# Redesigning a minibinder against Immunity protein 26

The starting design is a 66-residue minibinder that lays three strands and their neighbouring loops against Immunity protein 26 from Ruminococcus.

Target sequence: MRRIVGNVGAFKLPNGEYGFGRIFKYADVAFYRHIGKNEKDLPKTEDYAFIVGVYNSSVSLMKYVEKRPYVTESEVTSPPTYIRDCISGEYSIYYANGDIVPSTYEECKNLEVCAVWELSHVIDRLMGDDKWQKCMAL

Starting design: MILHEKWVDRGNRALLVVAFKEGDKYIVRVTEFADDGNDNLIPFYPSKRVFDTREDAEDLYNEVIQ

Computed backbone of the complex, before any changes:
Amino acid sequence: MRRIVGNVGAFKLPNGEYGFGRIFKYADVAFYRHIGKNEKDLPKTEDYAFIVGVYNSSVSLMKYVEKRPYVTESEVTSPPTYIRDCISGEYSIYYANGDIVPSTYEECKNLEVCAVWELSHVIDRLMGDDKWQKCMAL
Amino acid sequence: MILHEKWVDRGNRALLVVAFKEGDKYIVRVTEFADDGNDNLIPFYPSKRVFDTREDAEDLYNEVIQ
């Protein structure tokens, strides 16, 4: 599918079920906690497991299933993510608009890491593979 | 213009360290990757330092790649 904000895409999971993602602003996709029995078994609420940046090639692998309207930009804007500088060890918060603000471990410890994901890695997380949680721990 | 580039193994992390010239500045960029063991690396947001001289950039590059 094409990257159009508010559109929902489906993708097949290894167990034959389906995951879903809603296109957010910029590079971000919100991946639903709901797993469907088929590509028409859509999520009924905006309950996301996680919201991460993904490559355009990963969005292209998803199949368009529905457009979901939104009222405010905040509804389709990802929450802040954290950056840990690997030279200094210092923390920053990355806002969806590209602003980067110096921060602390305590302010970052519950944020998603600032990274860009491939769909295969998203699938790993949805299937409960905790290797990524361990790899991204602060 | 890329001056130096090296992959550095840190166990469950990999670093791509690049020193390059952009305009009149010399830049060291360090990208940390989470390694899943299957050739699928997740890049984290890169660390970046900007210098006025090639020598200063190369000093940091050589320190990071140790």
């Amino acid at each position: 599918m094409r990257r159009i904000v508010g559109n929902v895409g489906a993708f097949k999971l290894p167990n034959g079920e389906y995951g879903f993602g809603r296109i957010f602003k910029y590079a971000d996709v919100a991946f639903y906690r709901h797993i469907g029995k088929n590509e028409k078994d859509l999520p009924k609420t905006e309950d996301y497991a996680f919201i991460v940046g993904v490559y355009n090639s990963s969005v292209s692998l998803m199949k368009y299933v529905e457009k979901r309207p939104y009222v405010t930009e905040s509804e389709v804007t990802s929450p802040p993510t954290y950056i840990r500088d690997c030279i200094s060890g210092e923390y920053s918060i990355y806002y969806a608009n590209g602003d980067i603000v110096p921060s602390t471990y305590e302010e970052c410890k519950n944020l998603e890491v600032c990274a860009v994901w491939e769909l295969s890695h998203v699938i790993d997380r949805l299937m409960g593979d905790d290797k990524w949680q361990k790899c991204m721990a602060l | 213009m890329i001056l130096h580039e090296k992959w550095v193994d840190r166990g469950n992390r990999a670093l791509l360290v690049v020193a390059f010239k952009e305009g009149d500045k010399y830049i060291v960029r360090v990208t940390e990757f989470a390694d899943d063991g299957n050739d699928n690396l997740i890049p984290f947001y890169p660390s970046k330092r900007v210098f006025d001289t090639r020598e200063d950039a190369e000093d940091l590059y050589n320190e990071v790649i140790q």

At one end of the interface, binder Val30, Glu32, Ser47, Arg49 and Leu60 surround the target segment from Arg84 to Ile87. In the middle, binder Phe44 and Tyr45 meet a largely hydrophobic surface. At the other end, binder Asp36, Asn40 and Ile42 face the target helices bearing His121 and Trp132.

All structures and changes in binding described here are predicted, not measured. Each design is compared with the baseline, the best design so far, which is initially the starting design.

## 1. Glu32Gln

Binder Glu32, on strand 3, forms a salt bridge with target Arg84 and touches Cys86. Glu32Gln is flagged as probably binding more loosely than the baseline. Glutamine makes no lasting contact, although binder Asn12 now reaches target Cys135. Since the two side chains are similar in size, the negative charge may matter.

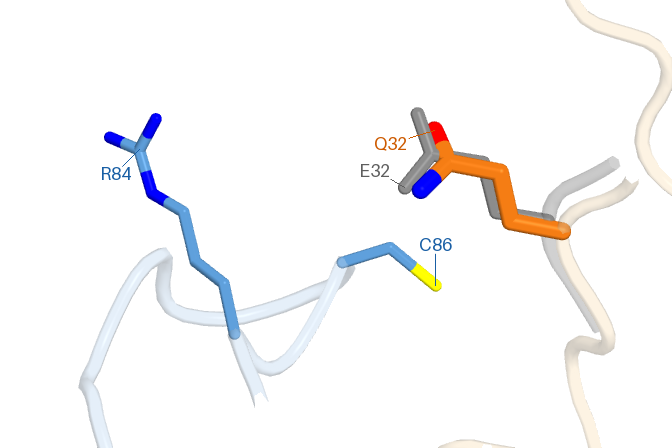
Glu32Gln beside target Arg84 and Cys86, with the old side chain in gray, the new in orange and target residues in blue. Throughout, dashed lines are the polar contacts of just the one model drawn; a bond that most other predictions lack is treated as absent in the text.

## 2. Val30Trp/Phe44Met/Tyr45Ile

Binder Val30 rests on target Cys86 and Ile87, Phe44 on target Val113, Ala115 and Met136, and Tyr45 on target Ile83, Tyr94, Ile100 and Cys114. The prediction classes this mutant as strongly affinity-reducing. No reliable bound arrangement emerges. Crowding by tryptophan or loss of the tyrosine ring could be responsible, but the changes cannot be separated.

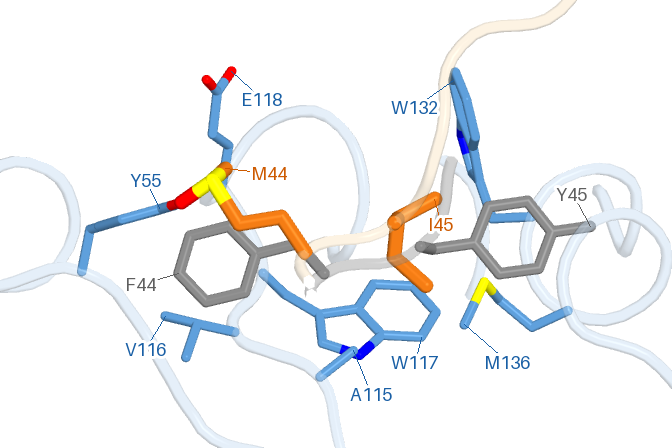
Tyr45Ile and Phe44Met near target Tyr55, Trp117 and Met136, with the old binder overlaid on the new pose.

## 3. Glu32Tyr/Arg49Asn

Binder Glu32 pairs with target Arg84, while Arg49, on strand 5, pairs with target Asp85 and touches Ile87. Glu32Tyr/Arg49Asn is predicted to be highly detrimental to binding. The binder cannot be placed with confidence, perhaps because both charged partners for this target segment are gone.

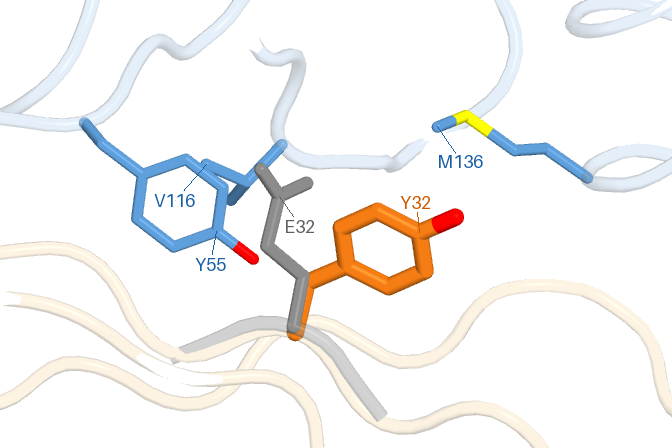
Glu32Tyr with target Tyr55, Val116 and Met136, the old binder overlaid on the new pose.

## 4. Ser47Asn

Binder Ser47, on strand 5, hydrogen-bonds to the backbone of target Cys86 and touches Ile87. Ser47Asn is flagged as probably binding far more loosely. Its placement is uncertain. Serine's short reach likely suits a close approach to the target backbone, leaving little room for an amide.

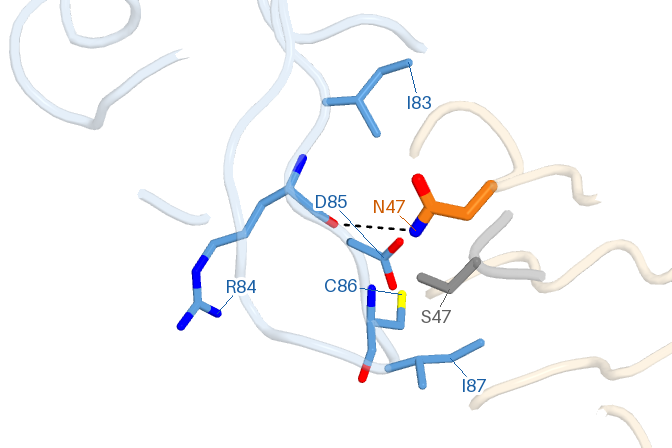
Ser47Asn beside target Ile83 through Ile87.

## 5. Ile42Lys/Tyr45His/Arg49His

Binder Ile42, on strand 4, lies against target Trp117, His121 and Trp132. Tyr45 covers the patch around target Tyr94, and Arg49 pairs with target Asp85. This mutant's predicted class is strongly affinity-reducing. No dependable complex results. A charge among aromatic rings, a smaller ring and a lost salt bridge could each contribute.

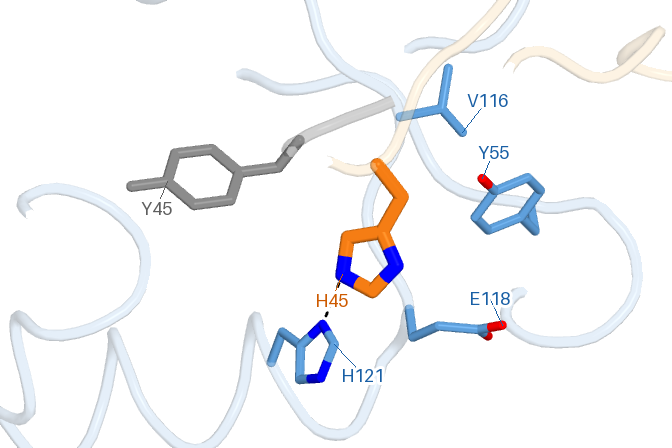
Tyr45His with target Tyr55, Val116, Glu118 and His121, the old binder overlaid on the new pose.

## 6. Val30Tyr/Arg49Asn

Binder Val30 and Arg49 both touch target Ile87, with Val30 also meeting target Cys86 and Arg49 bridging to target Asp85. Applied together, these changes are predicted to harm binding greatly. The binding mode is unresolved. Tyrosine may be too bulky, and asparagine cannot supply arginine's charge.

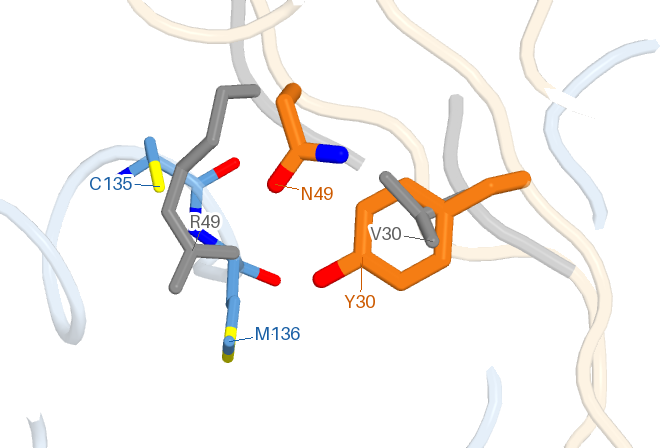
Arg49Asn and Val30Tyr with target Cys135 and Met136, the old binder overlaid on the new pose.

## 7. Phe44Tyr/Ser47Met

Binder Phe44 sits on target Val113, Ala115 and Met136, while Ser47 bonds to the backbone of target Cys86. The pair is flagged as probably binding much more loosely. No convincing pose is found. Adding a hydroxyl to a nonpolar patch and removing one from a hydrogen bond may both be costly.

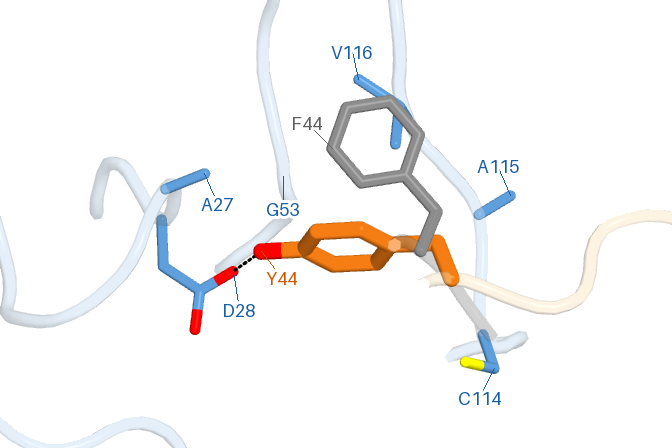
Phe44Tyr near target Cys114, Ala115 and Val116, the old binder overlaid on the new pose.

## 8. Glu32Asn/Asp36Leu/Tyr45Arg

Binder Glu32 pairs with target Arg84, loop residue Asp36 touches target Lys131 and Trp132 near Asp124, and Tyr45 covers the target's Tyr94 patch. The computed classification is strongly affinity-reducing. The new contacts are too uncertain to interpret, though arginine is plausibly a poor match for a hydrophobic patch.

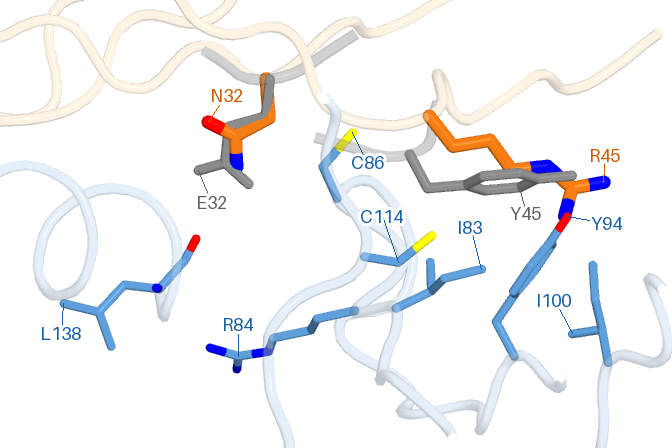
Tyr45Arg and Glu32Asn near target Ile83, Arg84, Cys86 and Tyr94.

## 9. Glu32Asp

This change shortens the binder side chain that meets target Arg84 and Cys86. Glu32Asp is predicted to be roughly neutral for binding, and the starting design remains the baseline. Aspartate still touches target Cys86 but loses the salt bridge. Set beside Glu32Gln, this suggests that the charge or that contact matters more than the bridge itself.

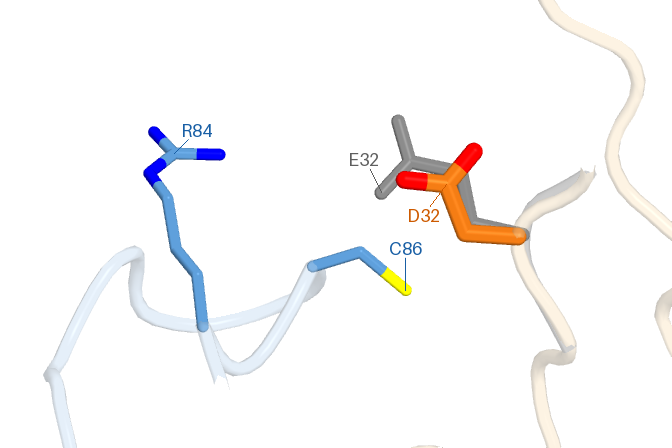
Glu32Asp beside target Arg84 and Cys86.

## 10. Arg49Glu

This change reverses the charge of the binder residue that pairs with target Asp85 and leans on Ile87. Arg49Glu is flagged as probably binding far more loosely. The binder finds no trustworthy position, likely because attraction to target Asp85 becomes repulsion.

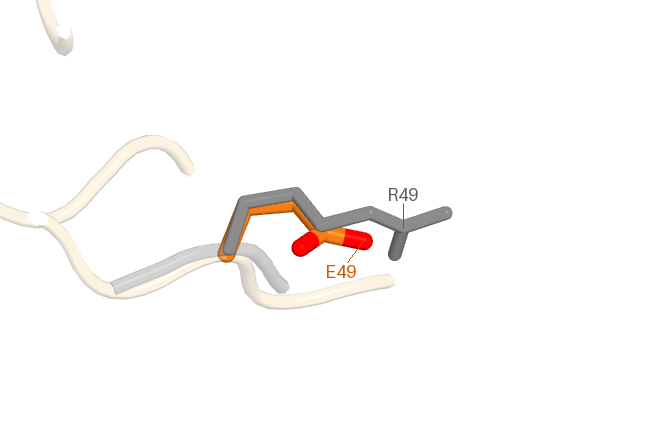
Arg49Glu with the old binder overlaid on the new pose and no target residues drawn.

## 11. Pro43Met/Phe44Leu

On binder strand 4, Pro43 only grazes target Tyr55, Ala115 and Val116, while Phe44 contacts target Val113, Ala115 and Met136. The prediction classes this mutant as affinity-enhancing, and it becomes the baseline.

Met43 lies against target Tyr55 and Val116 and makes a backbone-to-backbone hydrogen bond with the latter. Leu44 keeps only target Met136. Binder Asn40 gains a hydrogen bond to target Ser120 and Ile42 reaches target Met136, while Glu32 leaves target Cys86 and Asp36 leaves target Lys131 and Trp132. Proline has no backbone NH, so replacing it may let the strands pair, although neither change is tested alone.

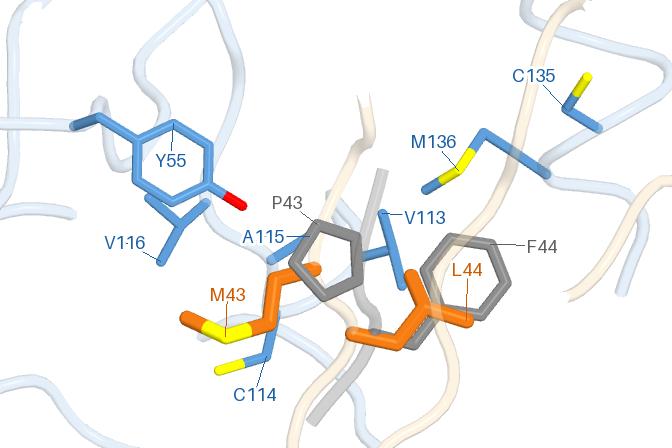
Phe44Leu and Pro43Met near target Tyr55, Val116 and Met136.

## 12. Ala34Tyr

In this baseline, binder Ala34 on strand 3 scarcely reaches target Cys135 and Met136. Ala34Tyr is predicted to benefit binding and is carried forward.

The ring settles against target Trp132, Cys135 and Met136, probably filling space that a methyl group leaves empty. Binder Asp36 and Ile42 also gain contact with target Trp132, and Asp36 is no longer close to target Asp124. The gain comes despite lost hydrogen bonds from binder Arg13 to target Cys135 and from binder Asn40 to target Ser120.

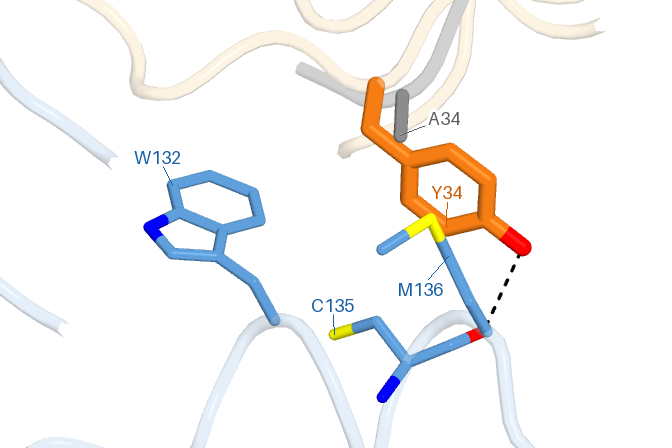
Ala34Tyr beside target Trp132, Cys135 and Met136.

## 13. Asp36Pro/Asn40Gly/Leu41Met

In one binder loop, Asp36 touches target His121 and Trp132, Asn40 touches target Glu118 and His121, and the Leu41 backbone bonds to target Tyr55. The design is flagged as probably binding more tightly and becomes the baseline.

Pro36 contacts target His121, Lys131, Trp132 and Cys135. Backbone hydrogen bonds join binder Asp39, Gly40 and Met41 to target Ser120, His121 and Glu118, respectively, and binder Asn12 bonds to the backbone of target Cys135. However, binder Tyr34 and Ile42 lose target Trp132, and Asp39 approaches the like-charged target Asp124. Rigid proline and flexible glycine may together reshape the loop for backbone bonding, but no single change can be credited.

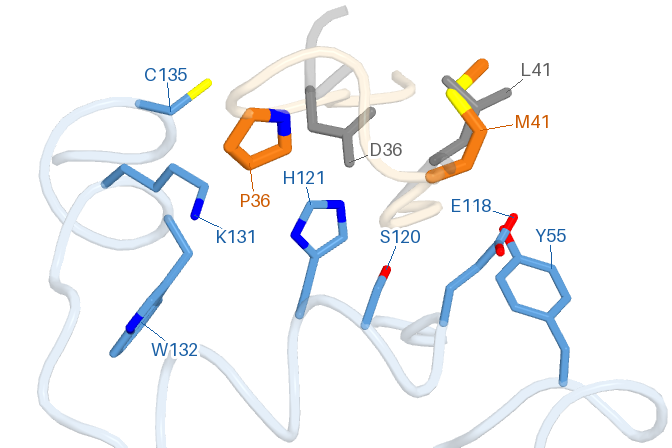
Asp36Pro and Leu41Met near target Glu118, His121, Trp132 and Cys135.

## 14. Glu32Asp/Arg49Tyr

Binder Glu32 now touches only target Cys86, while Arg49 still engages target Asp85 and Ile87. This mutant's predicted class is affinity-reducing. Asp32 only brushes target Cys86. Tyr49 contacts both of arginine's partners but replaces the salt bridge with a hydrogen bond, and binder Val30 and Ser47 lose target Ile87. A neutral ring may be an incomplete substitute for arginine, though Asp32 could contribute.

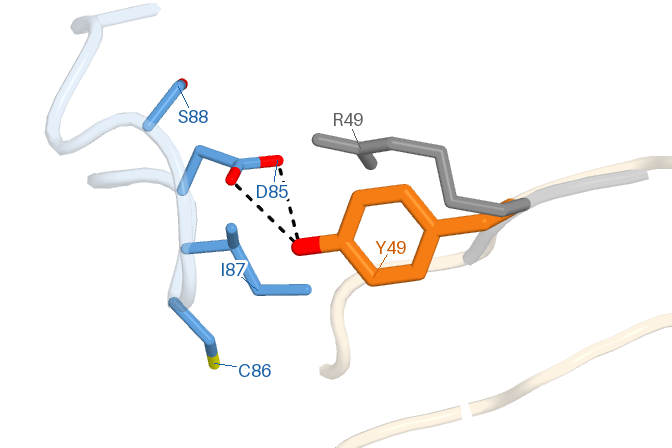
Arg49Tyr beside target Asp85 through Ser88.

## 15. Leu60Glu

Binder Leu60 reaches from the helix to target Ile87. Applied to this binder, Leu60Glu is predicted to be highly detrimental to binding. Glutamate holds no stable contact and the binder shifts, separating binder Asn12, Glu32 and Pro36 from target Cys135, Cys86 and His121, respectively. A charge probably disrupts the hydrophobic seat for target Ile87.

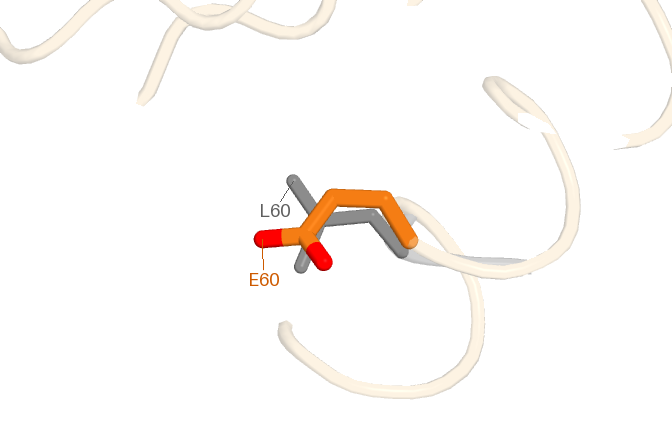
Leu60Glu with the old binder overlaid on the new pose and no target residues drawn.

## 16. Glu32Lys/Arg49Ala

Binder Glu32 rests on target Cys86, and Arg49 bridges to target Asp85 alongside Ile87. The pair is flagged as probably binding more loosely. Lys32 finds no consistent partner, while Ala49 keeps only target Ile87. Binder Met41 also loses its backbone pairing with target Glu118. The missing salt bridge and a positive charge near target Arg84 are both plausible causes.

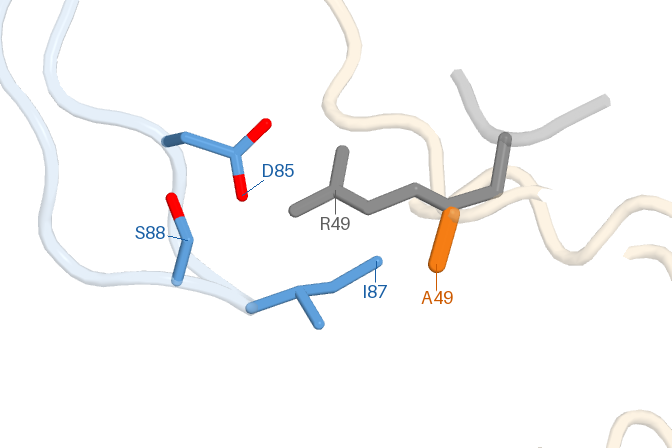
Arg49Ala beside target Asp85, Ile87 and Ser88.

## 17. Glu32Asp/Asp39Asn

Binder Glu32 touches target Cys86, and Asp39 bonds through its backbone to target Ser120, close to Asp124. The computed classification is affinity-reducing. Asn39 keeps the bond and removes the like-charge pairing, but Asp32 hardly reaches target Cys86, and binder Asn12 and Pro36 lose target Cys135. These small differences do not clearly explain the result.

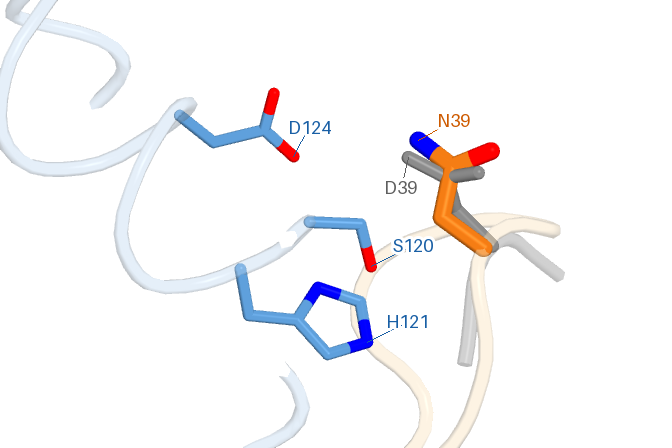
Asp39Asn beside target Ser120, His121 and Asp124.

## 18. Gly40Lys/Tyr45Val

The backbone of binder Gly40 bonds to target His121. Tyr45 covers target Ile83, Tyr94, Ile100 and Cys114, pairing backbones with the last. Gly40Lys/Tyr45Val is predicted to harm binding greatly. Lys40 keeps its bond and touches target Glu118, but Val45 loses target Tyr94, Ile100 and the backbone pairing. Binder Pro36 also leaves target Trp132 and Cys135. Valine is probably too small for the patch, and lysine may disturb the loop.

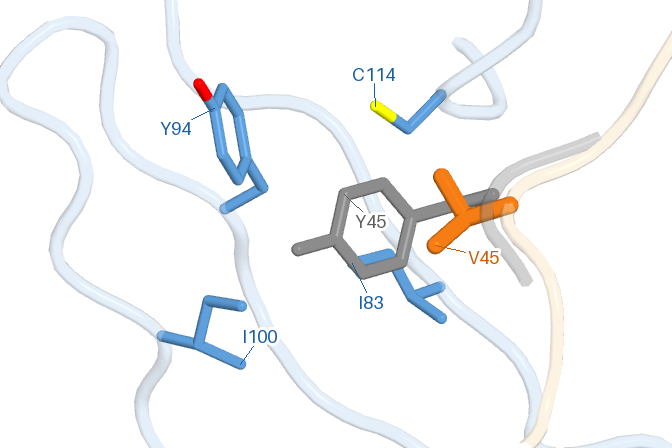
Tyr45Val beside target Ile83, Tyr94, Ile100 and Cys114.

## What this target wants from a binder

The best is design 13, carrying Ala34Tyr/Asp36Pro/Asn40Gly/Leu41Met/Pro43Met/Phe44Leu. It is predicted to bind far better than the starting design, with a confidently modelled interface.

Final design: MILHEKWVDRGNRALLVVAFKEGDKYIVRVTEFYDPGNDGMIMLYPSKRVFDTREDAEDLYNEVIQ

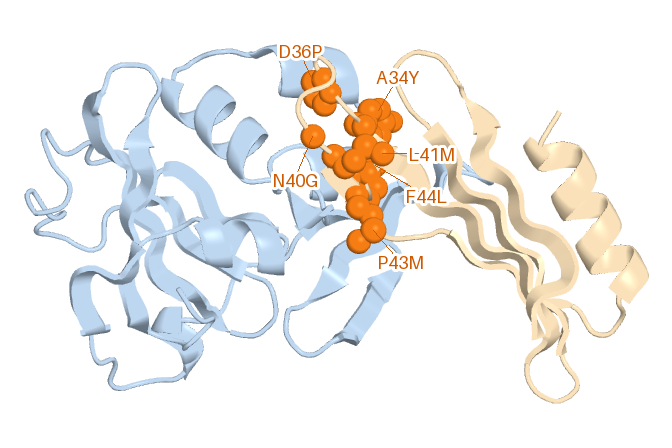
The final complex, with the target in pale blue, the binder in pale orange and side chains that differ from the start as orange spheres.

Around target Asp85 to Ile87, the predictions favor a binder with positive Arg49, small hydrogen-bonding Ser47, hydrophobic Leu60 and an acidic residue at 32. They also appear to favor compact Val30 there, and aromatic Tyr45 on the target's Tyr94 patch, although those positions are changed only in combinations.

Across the rest of the interface, they favor a large aromatic side chain at binder position 34, against target Cys135 and Met136. As groups, they favor hydrophobic Met43/Leu44 and the Pro36/Gly40/Met41 loop, which bring backbone hydrogen bonds to target Val116, Glu118, Ser120 and His121.

The predictions argue against negative charge at binder positions 49 and 60 and a larger side chain at 47. Less certainly, they disfavor bulky rings at 30, charge at 42, proline at 43 and replacing Tyr45.